The target was the regulatory protein Spx from Lactococcus: MLKIYTISSNQETKEAERWLYAHKVKFIEVDLLKELVSTEEILRIVSLTEHGVEEIVETETRAYTRLNLNFKDLKLEDFMELLEENATLLKVPLMLDEKQLQIGFDEDKMQRFLEKPSKKVTDLEQQEMHTG

The starting binder was a nanobody, numbered sequentially along its chain rather than by an antibody scheme: QWQLVESGGGLVQAGGSLRLSCTASGFTFDNYRTGWYRQTAGNEREWVAFIILGEFTIYADSVKGRFTISRDNAKNTVYLQMNSLKPEDTAVYYCAADDVFNPGETHWGQGTPVTVSS

Predicted complex (target, then binder):
Amino acid sequence: MLKIYTISSNQETKEAERWLYAHKVKFIEVDLLKELVSTEEILRIVSLTEHGVEEIVETETRAYTRLNLNFKDLKLEDFMELLEENATLLKVPLMLDEKQLQIGFDEDKMQRFLEKPSKKVTDLEQQEMHTG
Amino acid sequence: QWQLVESGGGLVQAGGSLRLSCTASGFTFDNYRTGWYRQTAGNEREWVAFIILGEFTIYADSVKGRFTISRDNAKNTVYLQMNSLKPEDTAVYYCAADDVFNPGETHWGQGTPVTVSS
């Protein structure tokens, strides 16, 4: 089940949700101001980053500035605890399923949430699959 | 300065098992996502399994339930236990490690070939 993490009302989140709805992708919205994010979910997010954990941290907030983080000196265990205590440090919208992570609204990248995006079945093959 | 050394590849019959090992020197896995990729001729490397913090694991769908990744911190070694092997698992298997805080070049092993015959 796809989850979309957001902070309160967010225009980019609404845009992403409209795209998911239009493409018949089922999702659950999770508001980071109302719900805790489990250790397992945070580990999944961290493990699925492509360019390191800085890609998932919103650095333009007072919360981030107050923490005065130096990513070069962090231990992963400490970073996990930080996110568990400060989940609003995550960039939103953050879209997550069991094996895929997408940060922000991007129509091209969000194709990954449609079935088999890496191997597109031709229209002819799809028509034939109705029998089996 | 740093090194990833793989072992455990070889020839095995379908239905058989192999255990791959990858030992790191010059760094420890504390802040690393570690795991395995595999590559068949004419194709790009594909990820197989990752482990982070020694306990959290993610598997490719094609190997779920058959492969198990684990890590031994005392030996600075990550393992891939491959059970119920199929001919389509034939590939060169690469150990990989990425620092989750300092993105840069992935640390790669030299690769260990695995051949699964019918």
């Amino acid at each position: 089940m796809l989850k979309i993490y957001t902070i309160s009302s967010n225009q980019e989140t609404k845009e992403a949700e409209r795209w998911l709805y239009a493409h018949k992708v089922k999702f659950i919205e999770v508001d980071l101001l109302k719900e805790l994010v489990s250790t397992e979910e945070i580990l999944r997010i961290v493990s699925l980053t492509e360019h390191g954990v800085e890609e998932i941290v919103e650095t333009e907030t007072r919360a981030y500035t107050r923490l005065n983080l130096n990513f070069k000196d962090l231990k992963l265990e400490d970073f996990m605890e930080l996110l568990e205590e400060n989940a609003t440090l995550l960039k939103v919208p953050l879209m997550l399923d069991e094996k895929q992570l997408q940060i922000g609204f991007d129509e091209d990248k969000m194709q990954r949430f449609l079935e088999k995006p890496s191997k597109k079945v031709t229209d002819l093959e799809q028509q034939e699959m109705h029998t089996g | 300065q740093w090194q990833l050394v793989e072992s455990g590849g070889g020839l095995v019959q379908a239905g058989g098992s192999l255990r791959l090992s990858c030992t790191a020197s010059g760094f420890t896995f504390d802040n690393y996502r570690t795991g395995w990729y595999r590559q068949t001729a004419g194709n790009e490397r594909e990820w197989v399994a990752f482990i982070i913090l020694g306990e959290f694991t993610i598997y490719a769908d094609s190997v779920k339930g058959r492969f198990t990744i684990s890590r031994d911190n005392a030996k600075n070694t990550v393992y891939l236990q491959m059970n119920s092997l199929k001919p389509e698992d034939t590939a060169v298997y690469y150990c990989a490690a990425d620092d989750v805080f300092n993105p840069g070049e992935t640390h790669w092993g030299q690769g260990t070939p695995v051949t699964v015959s019918s």

Every structure and every verdict on binding here came from prediction, not measurement.

The first mutant was I52L+F56L+V100A. In the binder's CDR2, I52 lay against target S47 and L76, and F56 covered target E40, L43, R44 and S47. In CDR3, V100 touched target V53 and L76 and shared a backbone hydrogen bond with V53. The modelled interaction got much weaker than that of the starting design, and no reliable pose emerged. All three side chains remained hydrophobic, which suggested that size and shape mattered, although no single edit could be blamed.

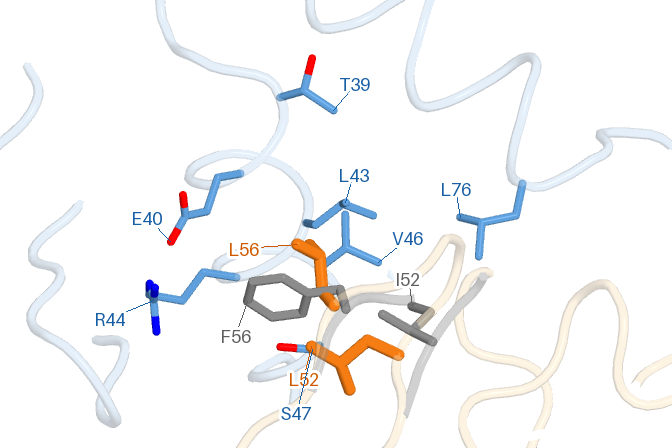
F56L and I52L are laid onto the earlier pose near target L43, R44, S47 and L76, with old side chains gray, new ones orange and target residues blue. Throughout, dashed lines are the polar contacts of just the one model drawn; some don't hold up in repeat predictions, and the text doesn't count them.

I58N replaced a CDR2 isoleucine that rested on target L48. Predicted binding was essentially unchanged, and the starting design was retained. The asparagine only grazed target E98 and K99, while binder F50 gained a contact with target S47. The hydrophobic contact with L48 therefore seemed dispensable, or easily compensated.

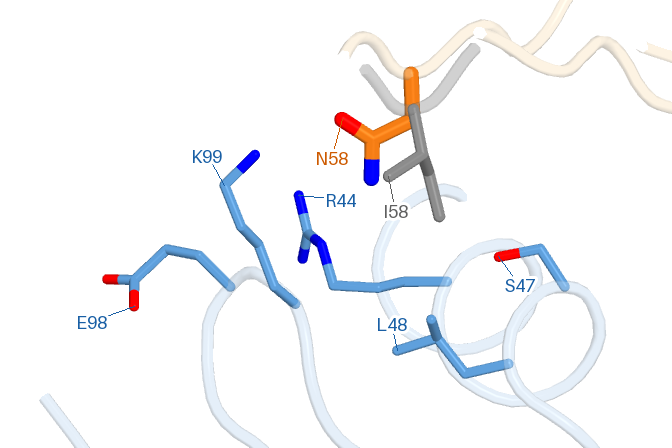
I58N is shown with target L48, E98 and K99.

F56E+P103Y changed both the phenylalanine lying along the target helix from E40 to S47 and a CDR3 proline that touched target H51 and G52. This mutant came out far behind the starting design in the prediction and could not be placed with confidence. A carboxylate would probably be unwelcome beside target L43 and the acidic E40, but the tyrosine could also have contributed.

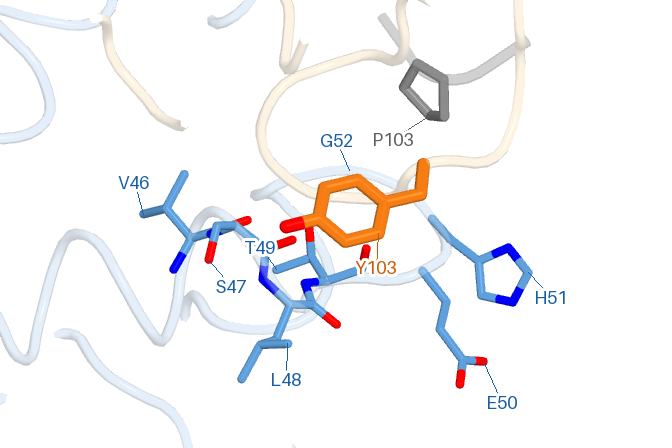
P103Y is laid onto the earlier pose beside target residues V46 to G52.

D30I+R33Q altered CDR1, where D30 only brushed target L76, whereas R33 leaned on target S47 and hydrogen-bonded to the backbone of S47 and T49. The pair was predicted to destabilize the complex severely relative to the start, leaving no dependable pose. Glutamine is shorter than arginine and uncharged, so it may have failed to reach those backbone groups, though its effect was not separated from that of D30I.

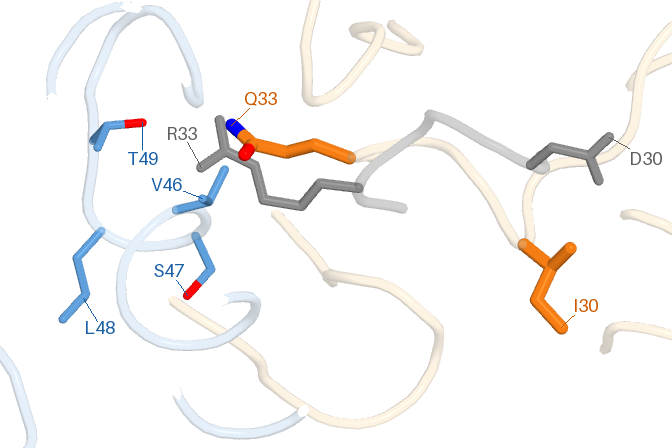
R33Q and D30I are shown with target V46, S47, L48 and T49.

L53W enlarged a CDR2 leucine that sat against target L43 and L76. It was predicted to weaken binding compared with the starting design. Its pose was too uncertain for contacts to be assigned. Tryptophan preserved the hydrophobic character, so the likely difficulty was fitting a broad, rigid ring between leucines from two target helices.

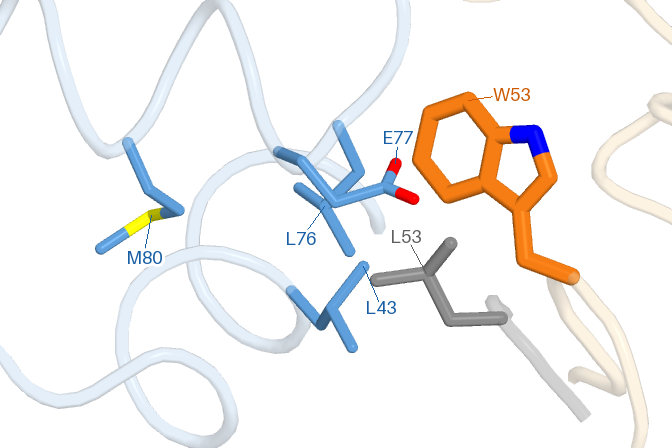
L53W is shown among target L43, L76, E77 and M80.

R33K+L53F+F56Y made conservative changes to the arginine bonded to the target backbone at S47 and T49, the leucine touching target L43 and L76, and the phenylalanine spanning target E40 to S47. Against the starting design, the modelled interaction became far weaker. No trustworthy pose was found. Lysine lacks arginine's planar array of hydrogen-bond donors, phenylalanine is bulkier than leucine, and tyrosine adds a hydroxyl; any of these differences might have disturbed a close fit.

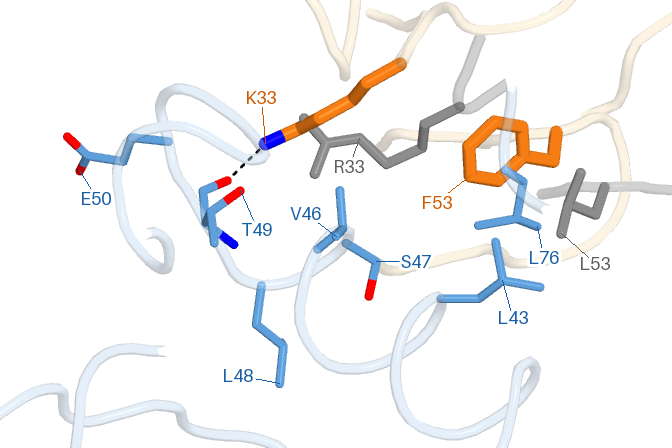
R33K and L53F are shown with target L43, S47, T49 and L76.

In E55R+P103F, the original CDR2 glutamate had no consistent target contact, and the CDR3 proline touched target H51 and G52. The mutant was predicted to strengthen binding and became the best design so far. R55 lay against target T39 and hydrogen-bonded to it. F103 kept the proline's contacts, reached target V46 and E50, and formed a backbone-to-backbone hydrogen bond with H51. The pose shifted: binder L53 gained target E77, binder I52 left target L76, and binder R33 lost its packing against target S47 and its bond to T49. The broader coverage by F103 and the new anchor at R55 plausibly outweighed those losses, though their shares were unresolved.

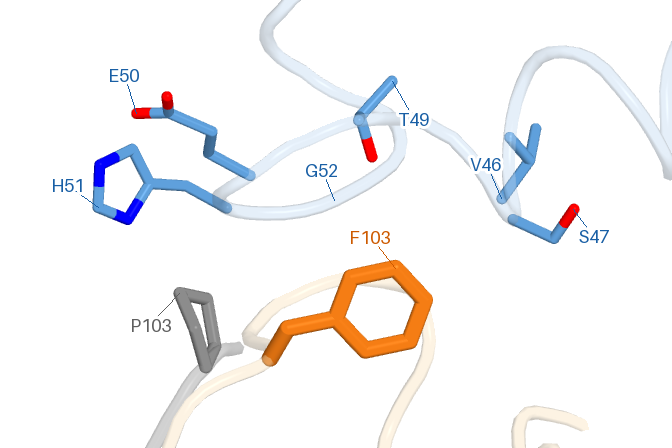
P103F is shown with target V46, E50, H51 and G52, with the old binder laid onto the new pose.

D98E, added to that design, lengthened a CDR3 aspartate that had no lasting contact with the target. It was predicted to impair binding greatly and was not kept. The glutamate found no regular partner either, but the pose moved. Binder R33 and I52 recovered their earlier contacts, while R55 stopped packing against target T39, and F103 lost target V46 and the backbone bond to H51. An indirect effect on the loop was possible, but no direct contact explained so large a loss.

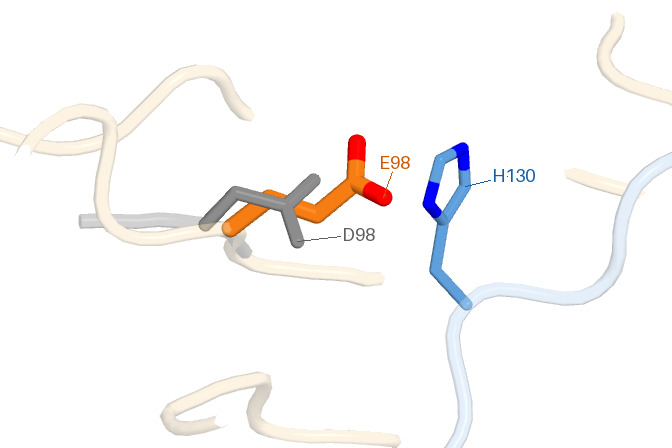
D98E is shown with target H130, with the old binder laid onto the new pose.

L53G removed the side chain that now touched target L43, L76 and E77. In the prediction it fell far behind the best design so far. Glycine made only glancing contact with target L76. Binder F101 gained target F79, but R55 and F103 lost their packing against target T39 and V46, respectively. The edit probably left a hydrophobic patch uncovered and may also have loosened CDR2.

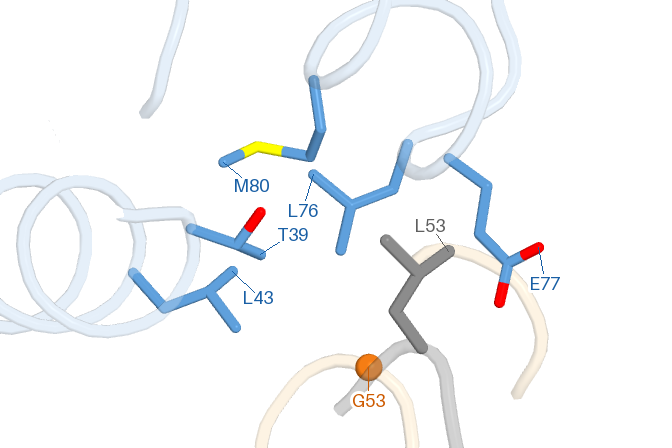
L53G is shown with target T39, L43, L76, E77 and M80.

G104S gave a side chain to a CDR3 glycine that did not regularly touch the target. The modelled interaction got weaker, and the glycine was retained. Serine likewise stayed clear of the target. Binder V100 gained target V46 and F101 gained target F79, whereas F103 left V46 and R55 no longer nestled against target T39. Serine may have restricted the backbone next to F103, at least in this sequence background.

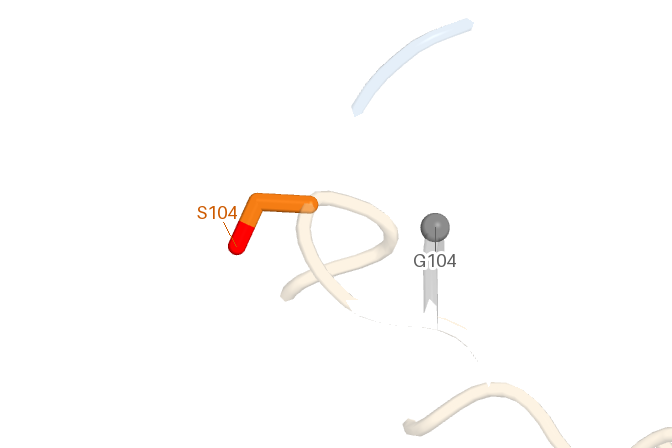
G104S is shown with no target residue close enough to be drawn.

L53E+F56K+V100L changed three hydrophobic binder residues: L53 against target L43, L76 and E77; F56 against target E40, L43 and R44; and V100 against target V53 and L76. The combination was predicted to destabilize the complex greatly compared with the best design so far, and it gave no credible pose. Glutamate near target E77 and lysine near target R44 could each have brought like charges together while sacrificing nonpolar contact, and the larger leucine might have been crowded.

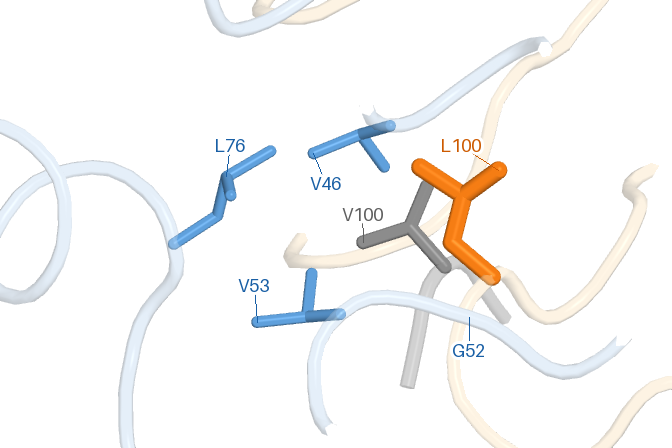
V100L is laid onto the earlier pose with target V46, G52, V53 and L76.

R55S shortened the arginine that touched and hydrogen-bonded to target T39. This mutant came out behind the best design so far in the prediction. Serine made no persistent contact, binder N31 lost target K75, and F103 lost target V46 and its backbone bond to H51, while binder R33 and I52 regained their starting contacts. The arginine thus appeared to contribute in its own right, perhaps because its reach held the binder in an orientation that also suited F103.

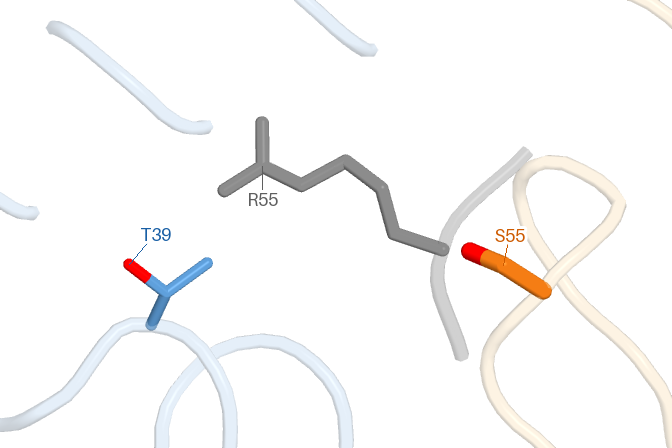
R55S is shown with target T39.

L53M exchanged the leucine on target L43, L76 and E77 for a longer, unbranched side chain. It was predicted to improve binding and joined E55R+P103F in the best design so far. Methionine preserved the leucine's contacts and extended to target M80. Taken with the glycine and tryptophan mutants, this suggested a recess that needed hydrophobic filling and admitted a slender, flexible chain more readily than a wide ring.

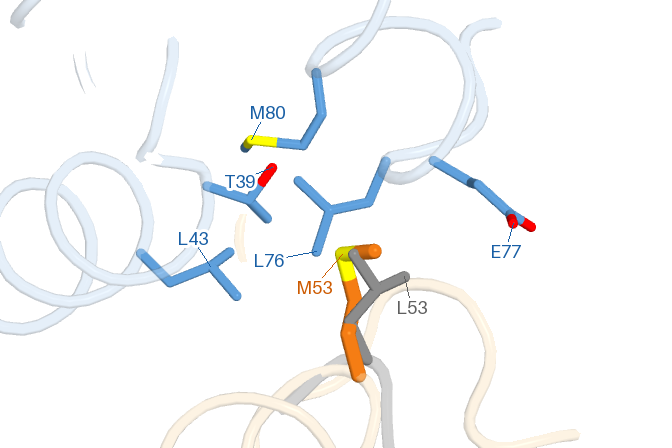
L53M is shown with target L43, L76, E77 and M80.

I58N+D98E+G104S combined three previously tested edits, at positions that had no stable target contact in the methionine-containing design. Predicted binding stayed about level, and the mutant was not adopted. None of the new residues engaged the target, and binder V100 lost its packing against target V53. The contacts did not explain why D98E and G104S, each unfavorable alone, were tolerated here; their effects apparently depended on the surrounding sequence.

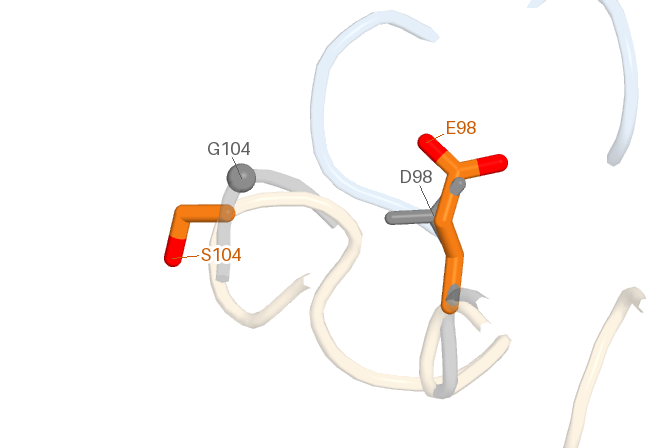
G104S and D98E are shown with no target residue near enough to be drawn.

G54S+I58N+D98E also involved only residues without sustained target contact, including the CDR2 glycine between binder M53 and R55. The modelled interaction got stronger than that of the best design so far, and all three edits were carried forward. The new side chains still had no regular partners on the target, but binder F103 gained a contact with target S47. A subtle change in loop shape was a possible cause. Because this mutant both added G54S and lacked G104S relative to the preceding one, the gain could not be assigned to G54S alone.

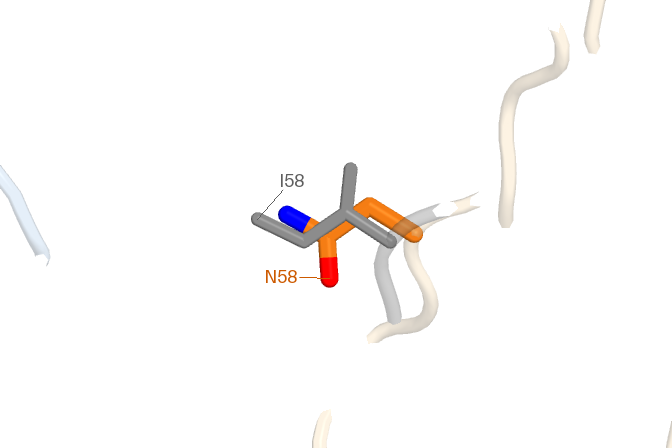
I58N is shown with no target residue within drawing range.

F56R+V100H replaced the phenylalanine that now rested on target L43 and R44, and the valine that touched target V53 and L76 while bonding to the V53 backbone. Compared with the updated design, it was predicted to weaken binding sharply. The binder had no well-defined placement. Arginine might have been repelled by target R44, and a polar histidine ring could have fitted poorly in the valine's nonpolar site, but the two effects were not separated.

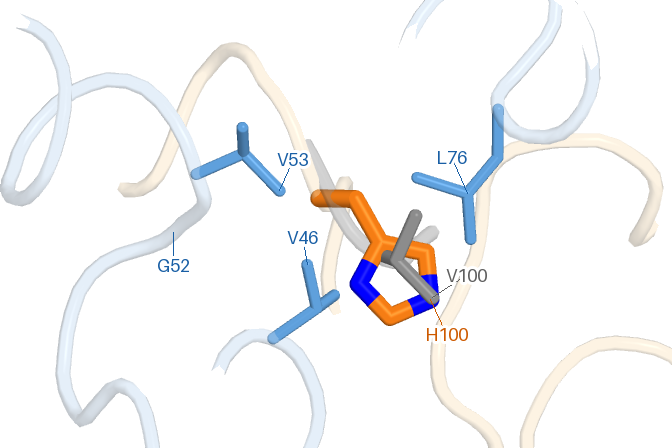
V100H is shown with target V46, G52, V53 and L76.

V100L alone added one carbon to that same valine, seated against target V53 and L76. It came out far behind the best design so far in the prediction, without a reliable pose. Hydrophobicity alone was evidently insufficient here. A compact, beta-branched side chain probably filled the site while letting the two backbones approach for their hydrogen bond. The earlier alanine and histidine mutants were consistent with this reading, although they carried other edits.

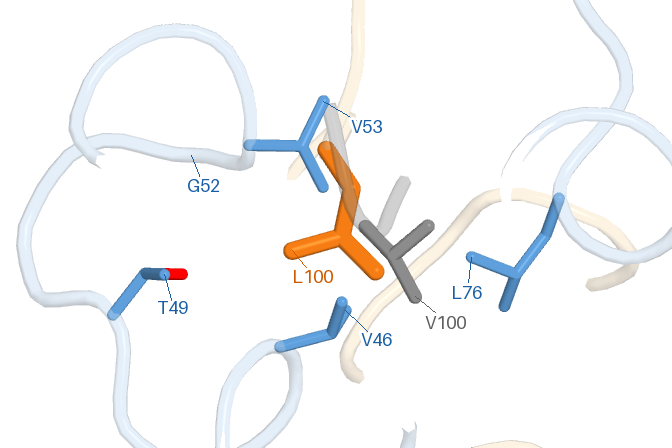
V100L is shown with target V46, T49, G52, V53 and L76.

F56W+F101K changed the CDR2 phenylalanine on target L43 and R44 and the CDR3 phenylalanine lodged among target V53, F71, L74 and L76. The pair was predicted to impair binding severely relative to the best design so far. No pose was secure enough to interpret. Placing a charged lysine in that hydrophobic cluster was a likely cost, although the larger ring at binder position 56 might also have interfered.

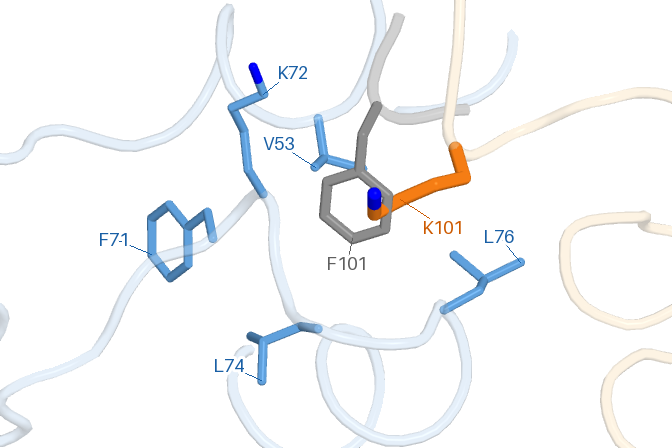
F101K is shown with target V53, F71, K72, L74 and L76.

The best design overall carried L53M+G54S+E55R+I58N+D98E+P103F and came out far ahead of the starting nanobody in the prediction, with a confidently modelled interface. Its sequence was: QWQLVESGGGLVQAGGSLRLSCTASGFTFDNYRTGWYRQTAGNEREWVAFIIMSRFTNYADSVKGRFTISRDNAKNTVYLQMNSLKPEDTAVYYCAAEDVFNFGETHWGQGTPVTVSS

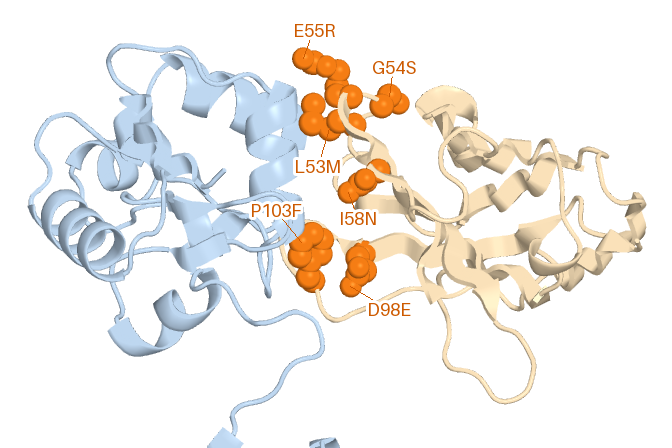
The whole final complex is shown with the target pale blue, the binder pale orange and the side chains that differ from the start as orange spheres.

The predictions favored a binder that covered the target's hydrophobic surface around L43, V53 and L76 with closely fitted side chains. In CDR2, this meant a flexible methionine at position 53, reaching target M80, with I52 on target L43 and F56 on L43 and R44. In CDR3, it meant a compact valine at 100, a phenylalanine at 101 among target V53, F71, L74 and L76, and another at 103 across target V46, S47 and the loop from E50 to G52. Single edits supported the choices at 53 and 100, whereas those at 52, 56, 101 and 103 rested on contacts and combined mutants.

Around this core, the favored design made polar contacts largely with the target backbone: binder N31 with L74 and L76, R33 with S47, V100 with V53, and F103 with H51. A long, positive arginine was preferred at binder position 55, where it ultimately touched target T39 and formed a salt bridge with E40. The predictions disfavored glycine or tryptophan at binder position 53, leucine at 100, and every tested combination that replaced R33 or F56 or put a charge in the hydrophobic core. Edits to binder loop residues without direct contacts, such as 98 and 104, varied in effect with the background and were best judged in the full sequence that would carry them.